# Minibinder design against a nucleoside 2-deoxyribosyltransferase-like protein

The target was a nucleoside 2-deoxyribosyltransferase-like protein from Flavobacteriaceae, possibly a single domain of it. Its site was a largely helical surface of nonpolar and aromatic side chains, with some polar and loop residues.

Target sequence: MIYTSTNKLPKKEKGKEYFFLAGSIDYHLQSNWRQEIINKTGSSVHFFDPTRIDHNELSNFKMKEHIKWELDALHISDKIILNFLPNAKSPISLVELGMYVSTSKLIVICPNEFYQSRYIKVLCNKHKTSIFNTINQAVQYLSENYETYN

Starting binder: MSPPPRMLRTPEGEAEFFYLLGQLVEALREPDPEKRRQKIEEIASQYDDELREAALEVLRFFQ

The two are predicted to dock like this:
């Protein structure tokens, strides 16, 4: 199941994994990287998707509710997937890397085309954070690991 | 006013700044003031003075 900030956060089910989909939105019509990860992942995985179309129109109260939902979803997630887009500087994603780099849950997807990919790879290596060049590599790694627990 | 830090004038400096800022924002979540101060100092001491001062100035608005 896919949970957004308009959904109540679940009580976690045994035998299910919960992945938080962090990272920038690709506004190009040709692909949605979150949907690609969801489509390539087995039915035993649930997702937290923090994106909202109306994000810039939220009242202060609704924004506070959204932030609380994000923090609670990050807390209960088993993995945090942080995806970097090849054609953007992604300052928010770099802040997110700094926030999550010390957690054991972080999985980074950073294509070679990202302008700072070499820097990101050095940071991940230093912190022993798993990093992959492609979505396919990351999904394959995750499926092997959560299937081992079954 | 003061010129922008030299680190923000290059793509590499900008990336390092945002990564540092993220680490400091996460450190602010520590509820114990002394442990919070120690975490901030440990993180910030790894960066040169100009980048450190720029990031700490921004961090003040989160406190």
């Amino acid at each position: 199941m896919i949970y957004t900030s308009t959904n109540k956060l679940p009580k976690k089910e045994k035998g299910k994994e919960y992945f938080f989909l962090a990272g920038s939105i690709d506004y190009h019509l040709q692909s949605n990287w979150r949907q690609e990860i969801i489509n390539k992942t087995g039915s035993s995985v649930h997702f937290f998707d923090p994106t909202r179309i109306d994000h810039n129109e939220l009242s202060n109260f609704k924004m506070k509710e959204h932030i609380k939902w994000e923090l609670d979803a990050l807390h209960i997630s088993d993995k945090i997937i942080l995806n970097f887009l090849p054609n953007a500087k992604s300052p928010i994603s770099l802040v997110e890397l700094g926030m999550y780099v010390s957690t054991s849950k972080l999985i980074v997807i950073c294509p070679n085309e990202f302008y700072q990919s070499r820097y990101i790879k050095v940071l991940c290596n230093k912190h022993k954070t798993s990093i992959f060049n492609t979505i396919n590599q990351a999904v394959q790694y995750l499926s092997e690991n959560y299937e081992t627990y079954n | 006013m003061s010129p922008p830090p030299r680190m923000l004038r290059t793509p590499e400096g900008e990336a390092e700044f945002f990564y540092l800022l993220g680490q400091l924002v996460e450190a602010l979540r520590e509820p114990d003031p002394e442990k919070r101060r120690q975490k901030i100092e440990e993180i910030a001491s790894q960066y040169d003075d100009e980048l450190r001062e720029a990031a700490l100035e921004v961090l003040r608005f989160f406190q």

The binder had 63 residues, so residues numbered 64 or higher below are always the target's. Initially, its first helix lay against target Pro91, Val95, Gly98, Met99 and Tyr119, among others. Each variant was made from, and compared with, the best design so far, called the incumbent. All structures and verdicts here came from computed predictions, not from affinity measurements.

## 1. Met7Ala + Val25Ile

The Met7Ala + Val25Ile variant was a keeper, predicted to bind better, and became the incumbent. Loop position 7 made no lasting target contact either way. In the first helix, Ile25 reached target Met99, which the shorter valine had not. This added nonpolar contact was the likelier source of the gain.

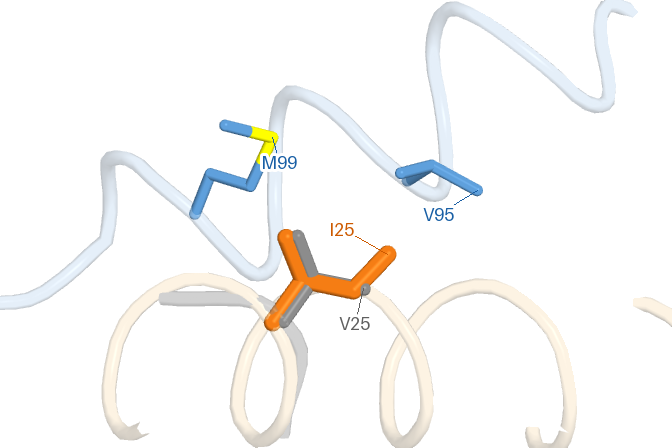
Val25Ile beside target Val95 and Met99, with the old side chain gray, the new one orange and target residues blue. Throughout, dashed lines are the polar contacts of just the one model drawn; some don't hold up in repeat predictions, and the text doesn't count them.

## 2. Ala15Met + Phe18His + Glu26Ala

What Ala15Met + Phe18His + Glu26Ala did, basically, was boost predicted binding, so all three were carried forward. Each first-helix position kept its target partners: Leu94, Gln116 and Tyr119 for Met15; Pro91, Leu94 and Val95 for His18; Met99 for Ala26. Methionine may have filled its space more fully than alanine. Binder Glu14 gained a hydrogen bond to Tyr115, while Tyr19 lost its hydrogen bond to His127 and its contacts with Leu97 and Val101.

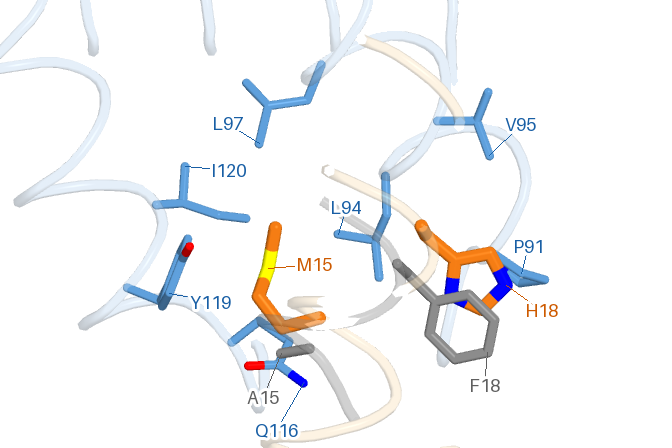
Ala15Met and Phe18His with target Pro91, Leu94, Val95, Gln116 and Tyr119.

## 3. Pro11Lys + Met15Ala + Ala26Gly

Seemingly, Pro11Lys + Met15Ala + Ala26Gly had lower predicted affinity than the incumbent, and it was discarded. Ala15 lost target Leu94 and Tyr119, and Gly26 only grazed Met99, suggesting that smaller side chains left gaps. Lys11 still touched Tyr115 but lacked proline's backbone hydrogen bond to Gln116. Binder Tyr19 regained its earlier contacts, while Glu14 lost its bond to Tyr115.

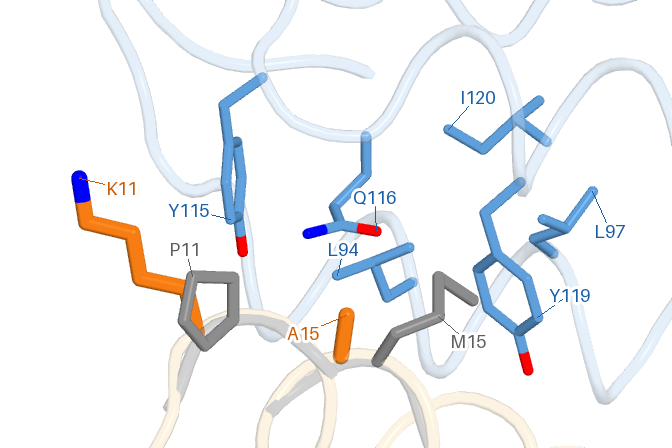
Met15Ala and Pro11Lys near target Leu94, Tyr115, Gln116 and Tyr119.

## 4. Met15Ile + Gly22Val + Arg29Val

The Met15Ile + Gly22Val + Arg29Val variant was dropped, predicted to bind far worse. No reliable placement emerged, leaving the causes speculative. Gly22 had lightly touched target Val95, Gly98 and Met99, where valine might not fit. Val29 could not supply arginine's hydrogen bond to Tyr100, and branched Ile15 was less adaptable than methionine.

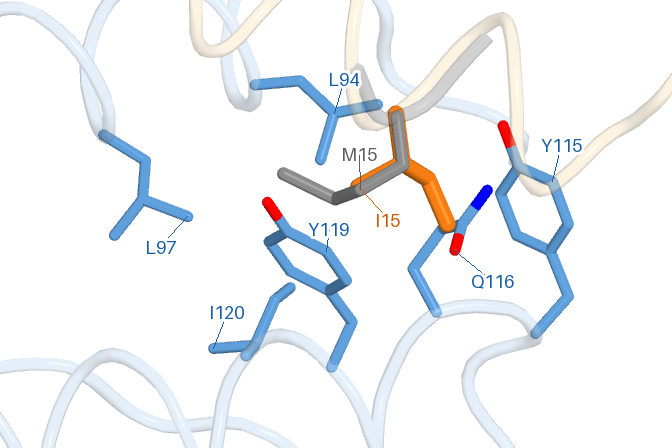
Met15Ile, overlaid on the earlier pose, near target Leu94, Gln116 and Tyr119.

## 5. Met15Gln + Tyr19Pro

Met15Gln + Tyr19Pro sharply reduced predicted binding and was set aside, with its binding position uncertain. Proline removed the ring that had rested on target Gly98 and Leu123, and probably disrupted the binder's first helix. Glutamine also brought a polar group to the spot beside Leu94.

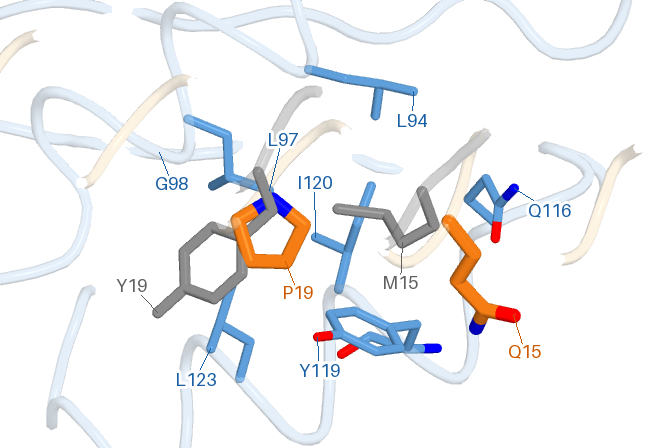
Met15Gln and Tyr19Pro, overlaid on the earlier pose, near target Leu94, Gly98 and Leu123.

## 6. Glu14Gln + Tyr19Phe

The predicted affinity of Glu14Gln + Tyr19Phe was far below that of the incumbent, which stayed. Neutral Gln14 lost both the salt bridge to target Lys89 and the hydrogen bond to Tyr115, and binder Pro11 lost its backbone bond to Gln116. Phe19 added contacts with Leu97, Val101 and His127, apparently without compensating for those polar links.

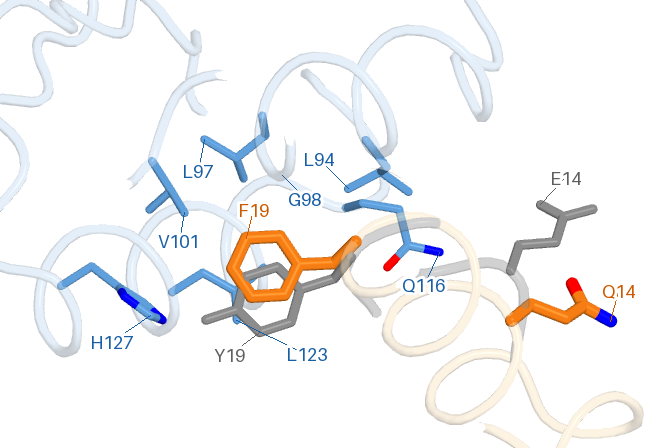
Tyr19Phe and Glu14Gln with target Leu97, Val101, Gln116 and His127.

## 7. Pro11Ile + Glu14Pro + His18Asp

The Pro11Ile + Glu14Pro + His18Asp variant was rejected, with far worse predicted binding and no dependable model of the complex. Ile11 replaced the proline against target Tyr115. Pro14 removed the charge that had paired with Lys89 and may have bent the helix, while Asp18 brought a charge to nonpolar Pro91, Leu94 and Val95.

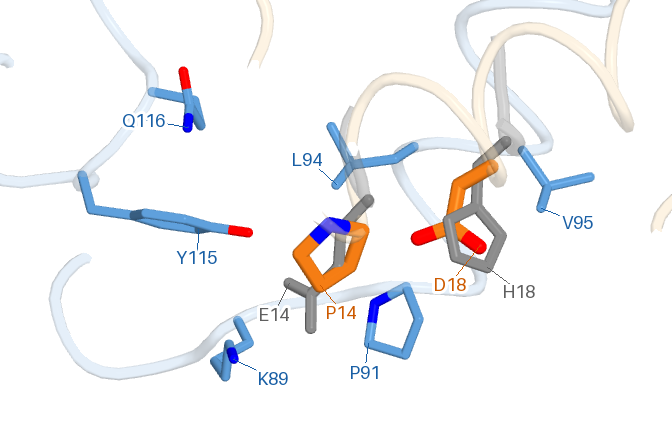
His18Asp and Glu14Pro with target Lys89, Pro91, Leu94 and Val95.

## 8. Pro11Phe + Glu14Ile + Met15Phe

What Pro11Phe + Glu14Ile + Met15Phe did was cut predicted binding heavily, so it was not kept. Phe15 additionally reached target Ile120, and both Phe11 and Ile14 touched Lys89. However, the salt bridge and the hydrogen bonds to Tyr115 and Gln116 disappeared. Nonpolar bulk seemed a poor substitute at this polar end of the site.

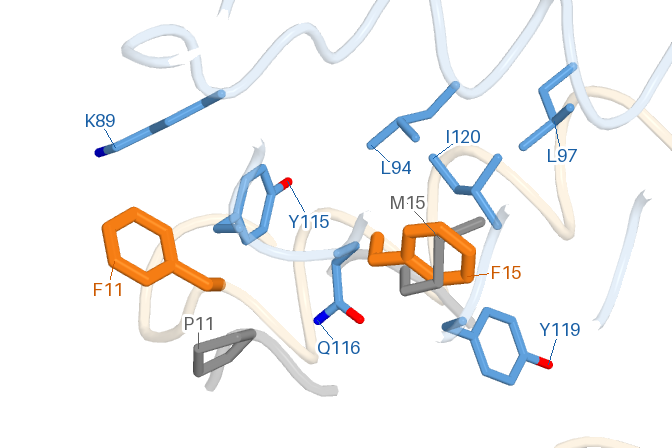
Met15Phe and Pro11Phe near target Lys89, Tyr115, Gln116 and Ile120.

## 9. Glu12Asp + Glu14Val + Arg29Val

Glu12Asp + Glu14Val + Arg29Val appeared, in prediction, to bind far more weakly than the incumbent, and was discarded without a trustworthy pose. Glu12 had only brushed target Gln116. The valines plausibly mattered more, since they could not reproduce the polar bonds to Lys89, Tyr115 and Tyr100.

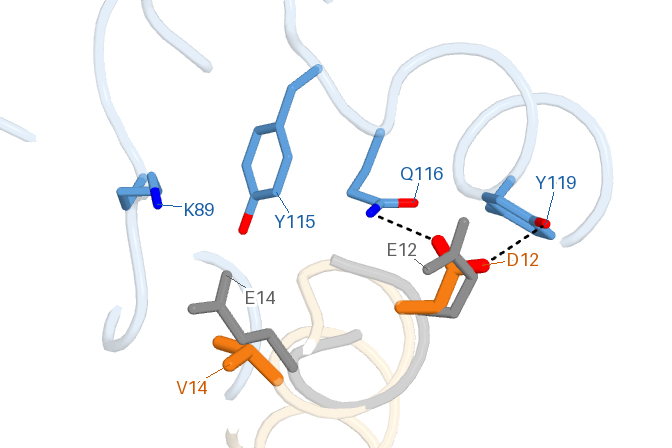
Glu14Val and Glu12Asp with target Lys89, Tyr115 and Gln116.

## 10. Pro4Leu + Arg6Pro + Pro11Lys

The Pro4Leu + Arg6Pro + Pro11Lys variant was predicted to bind better and became the incumbent. Loop positions 4 and 6 had no persistent target contacts before or after. Lys11 preserved proline's contact with target Tyr115 and backbone bond to Gln116, and added a hydrogen bond to the Tyr115 backbone. That bond may explain the gain, and variant 3 may have suffered more from its other edits.

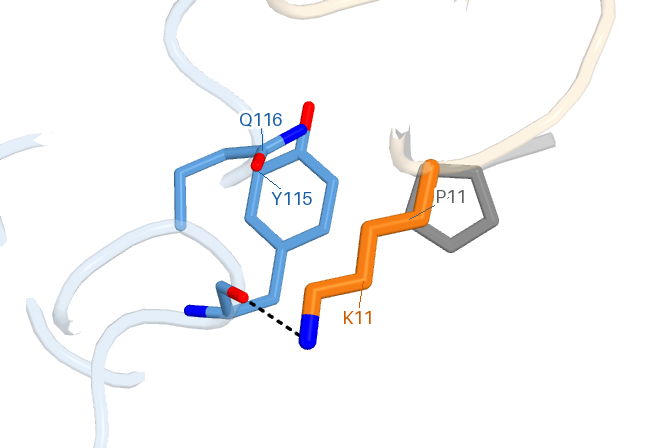
Pro11Lys beside target Tyr115 and Gln116.

## 11. Met15Ala + His18Leu + Tyr19Phe

Met15Ala + His18Leu + Tyr19Phe reduced predicted binding and was not adopted. Leu18 kept histidine's partners and Phe19 added target Leu97 and Val101, but Ala15 lost Leu94. The Glu14 salt bridge also vanished, as did binder Leu21's contact with Val95 and Arg29's with His75, suggesting that the helix sat differently.

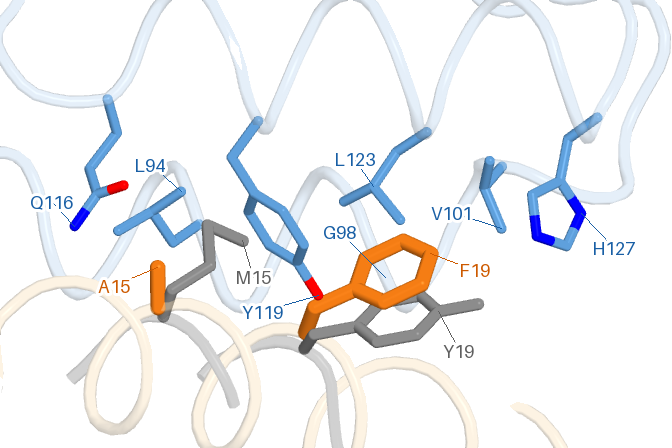
Tyr19Phe and Met15Ala near target Leu94, Val101 and Tyr119.

## 12. Met15Leu + Tyr19Asp + Gly22Val

Modelled affinity for Met15Leu + Tyr19Asp + Gly22Val was far lower, leaving the incumbent in place. The variant could not be positioned reliably. Leu15 was a conservative change, but Asp19 replaced the ring beside target Gly98 and Leu123 with a charge, and Val22 may have crowded the target helix.

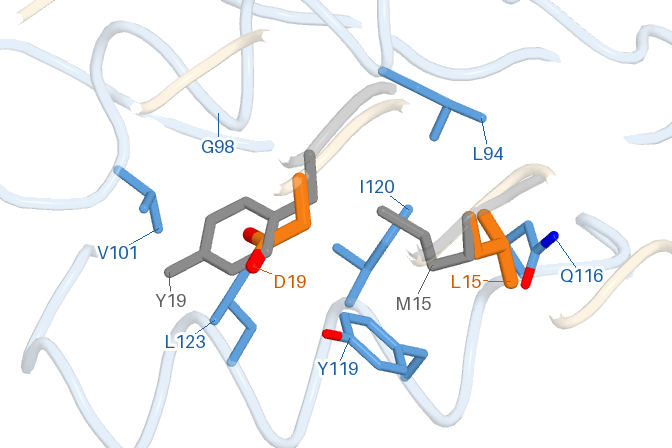
Tyr19Asp and Met15Leu, overlaid on the earlier pose, near target Leu94, Gly98 and Leu123.

## 13. Lys11Trp + Tyr19Val + Phe61Asp

The Lys11Trp + Tyr19Val + Phe61Asp variant was dropped, expected to bind far worse. Trp11 touched target Lys89 and Tyr115 but lost lysine's hydrogen bonds. The short Val19 touched Leu94 instead of Gly98 and Leu123. In the binder's third helix, Asp61 gave up phenylalanine's contacts with Lys64 and Ile67. Any of these losses could have contributed.

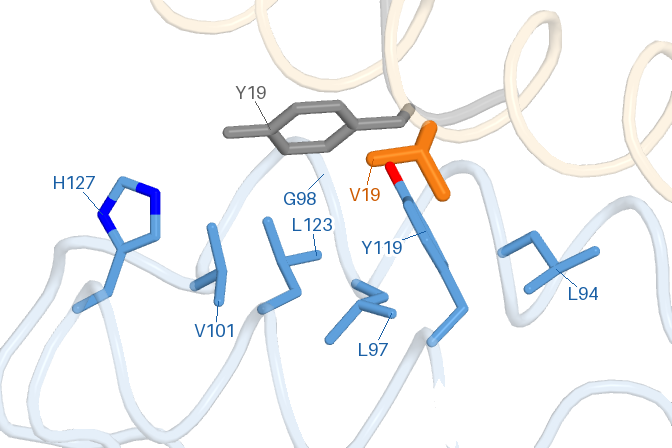
Tyr19Val near target Leu94, Gly98 and Leu123.

## 14. His18Ile + Phe61Val + Phe62Met

What His18Ile + Phe61Val + Phe62Met did was greatly weaken predicted binding, and it was rejected. With no credible pose, contacts could not explain why. The edits removed rings that had lain against target Pro91, Leu94 and Val95 (His18), Lys64 and Ile67 (Phe61), and Leu71 (Phe62), so shape may have mattered beyond hydrophobicity.

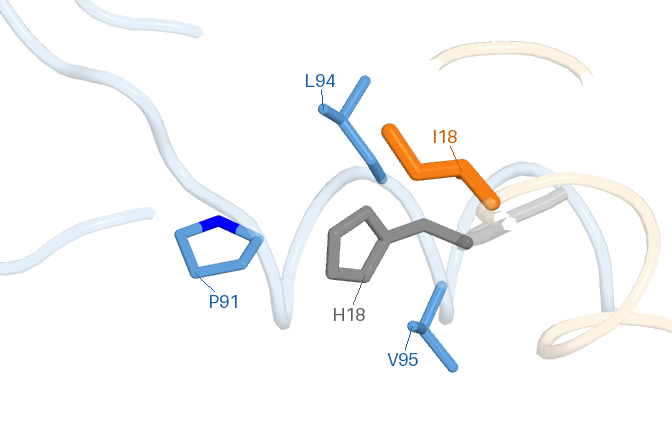
His18Ile with target Pro91, Leu94 and Val95.

## 15. Glu14Ile + Phe61Ala + Phe62His

Seemingly, Glu14Ile + Phe61Ala + Phe62His had far lower predicted affinity than the incumbent, which remained. All three positions lost their steady target contacts, and binder Lys11 lost both hydrogen bonds. Tyr19 recovered its bond to target His127, apparently too little to offset losses in two separate patches.

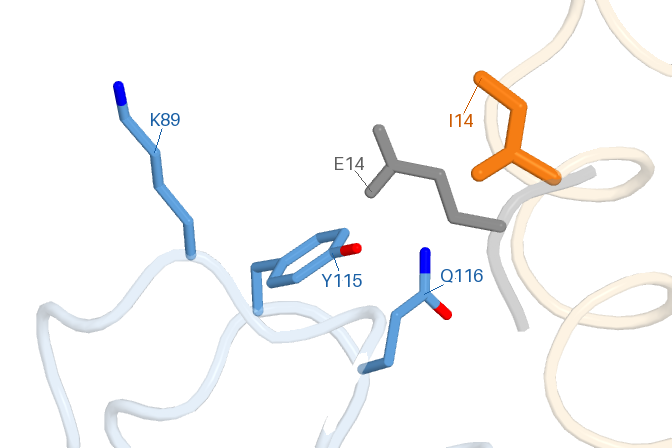
Glu14Ile near target Lys89, Tyr115 and Gln116.

## 16. Tyr19Gln + Gly22Gln

The Tyr19Gln + Gly22Gln variant was discarded, predicted to bind far worse and lacking a reliable placement. Gln19 removed the aromatic surface facing target Gly98 and Leu123, while Gln22 put a long polar side chain where there may have been little room.

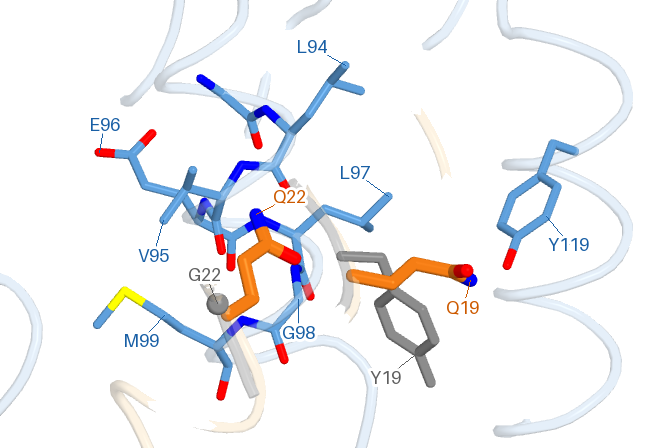
Tyr19Gln and Gly22Gln, overlaid on the earlier pose, near target Val95, Gly98 and Met99.

## What the predictions favored

Variant 10, which included the edits of variants 1 and 2, was the best overall. Its interface was confidently modelled, and it was predicted to bind far better than the start.

Final binder: MSPLPPALRTKEGEMEFHYLLGQLIAALREPDPEKRRQKIEEIASQYDDELREAALEVLRFFQ

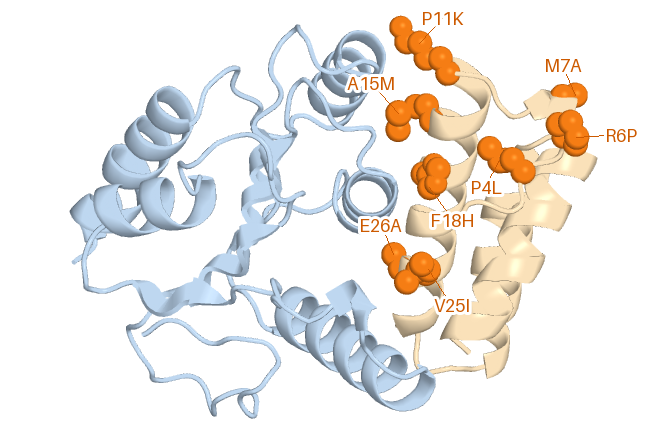
The final complex, with the target pale blue, the binder pale orange and side chains changed from the start as orange spheres.

No edit was tested alone, so individual preferences remained inferences. At the site's polar end, the predictions favored binder Lys11 hydrogen-bonding to target Tyr115 and Gln116, and acidic Glu14 pairing with Lys89 and Tyr115. Along the middle, they favored flexible Met15 against Leu94 and Tyr119, the His18 ring against Pro91 and Val95, aromatic Tyr19 against Gly98 and Leu123, and tiny Gly22. Nonpolar Leu21, Ile25 and Ala26 covered Val95 and Met99, Arg29 reached His75, and aromatic Phe61 and Phe62 covered Lys64, Ile67 and Leu71.

The predictions disfavored variants that replaced Glu14 or Tyr19, enlarged Gly22, shortened Met15 or Arg29, put proline or aspartate in the middle of the contact helix, or removed the third helix's phenylalanines. Extra nonpolar contacts did not appear to repay the loss of the polar bonds around target Lys89, Tyr115 and Gln116.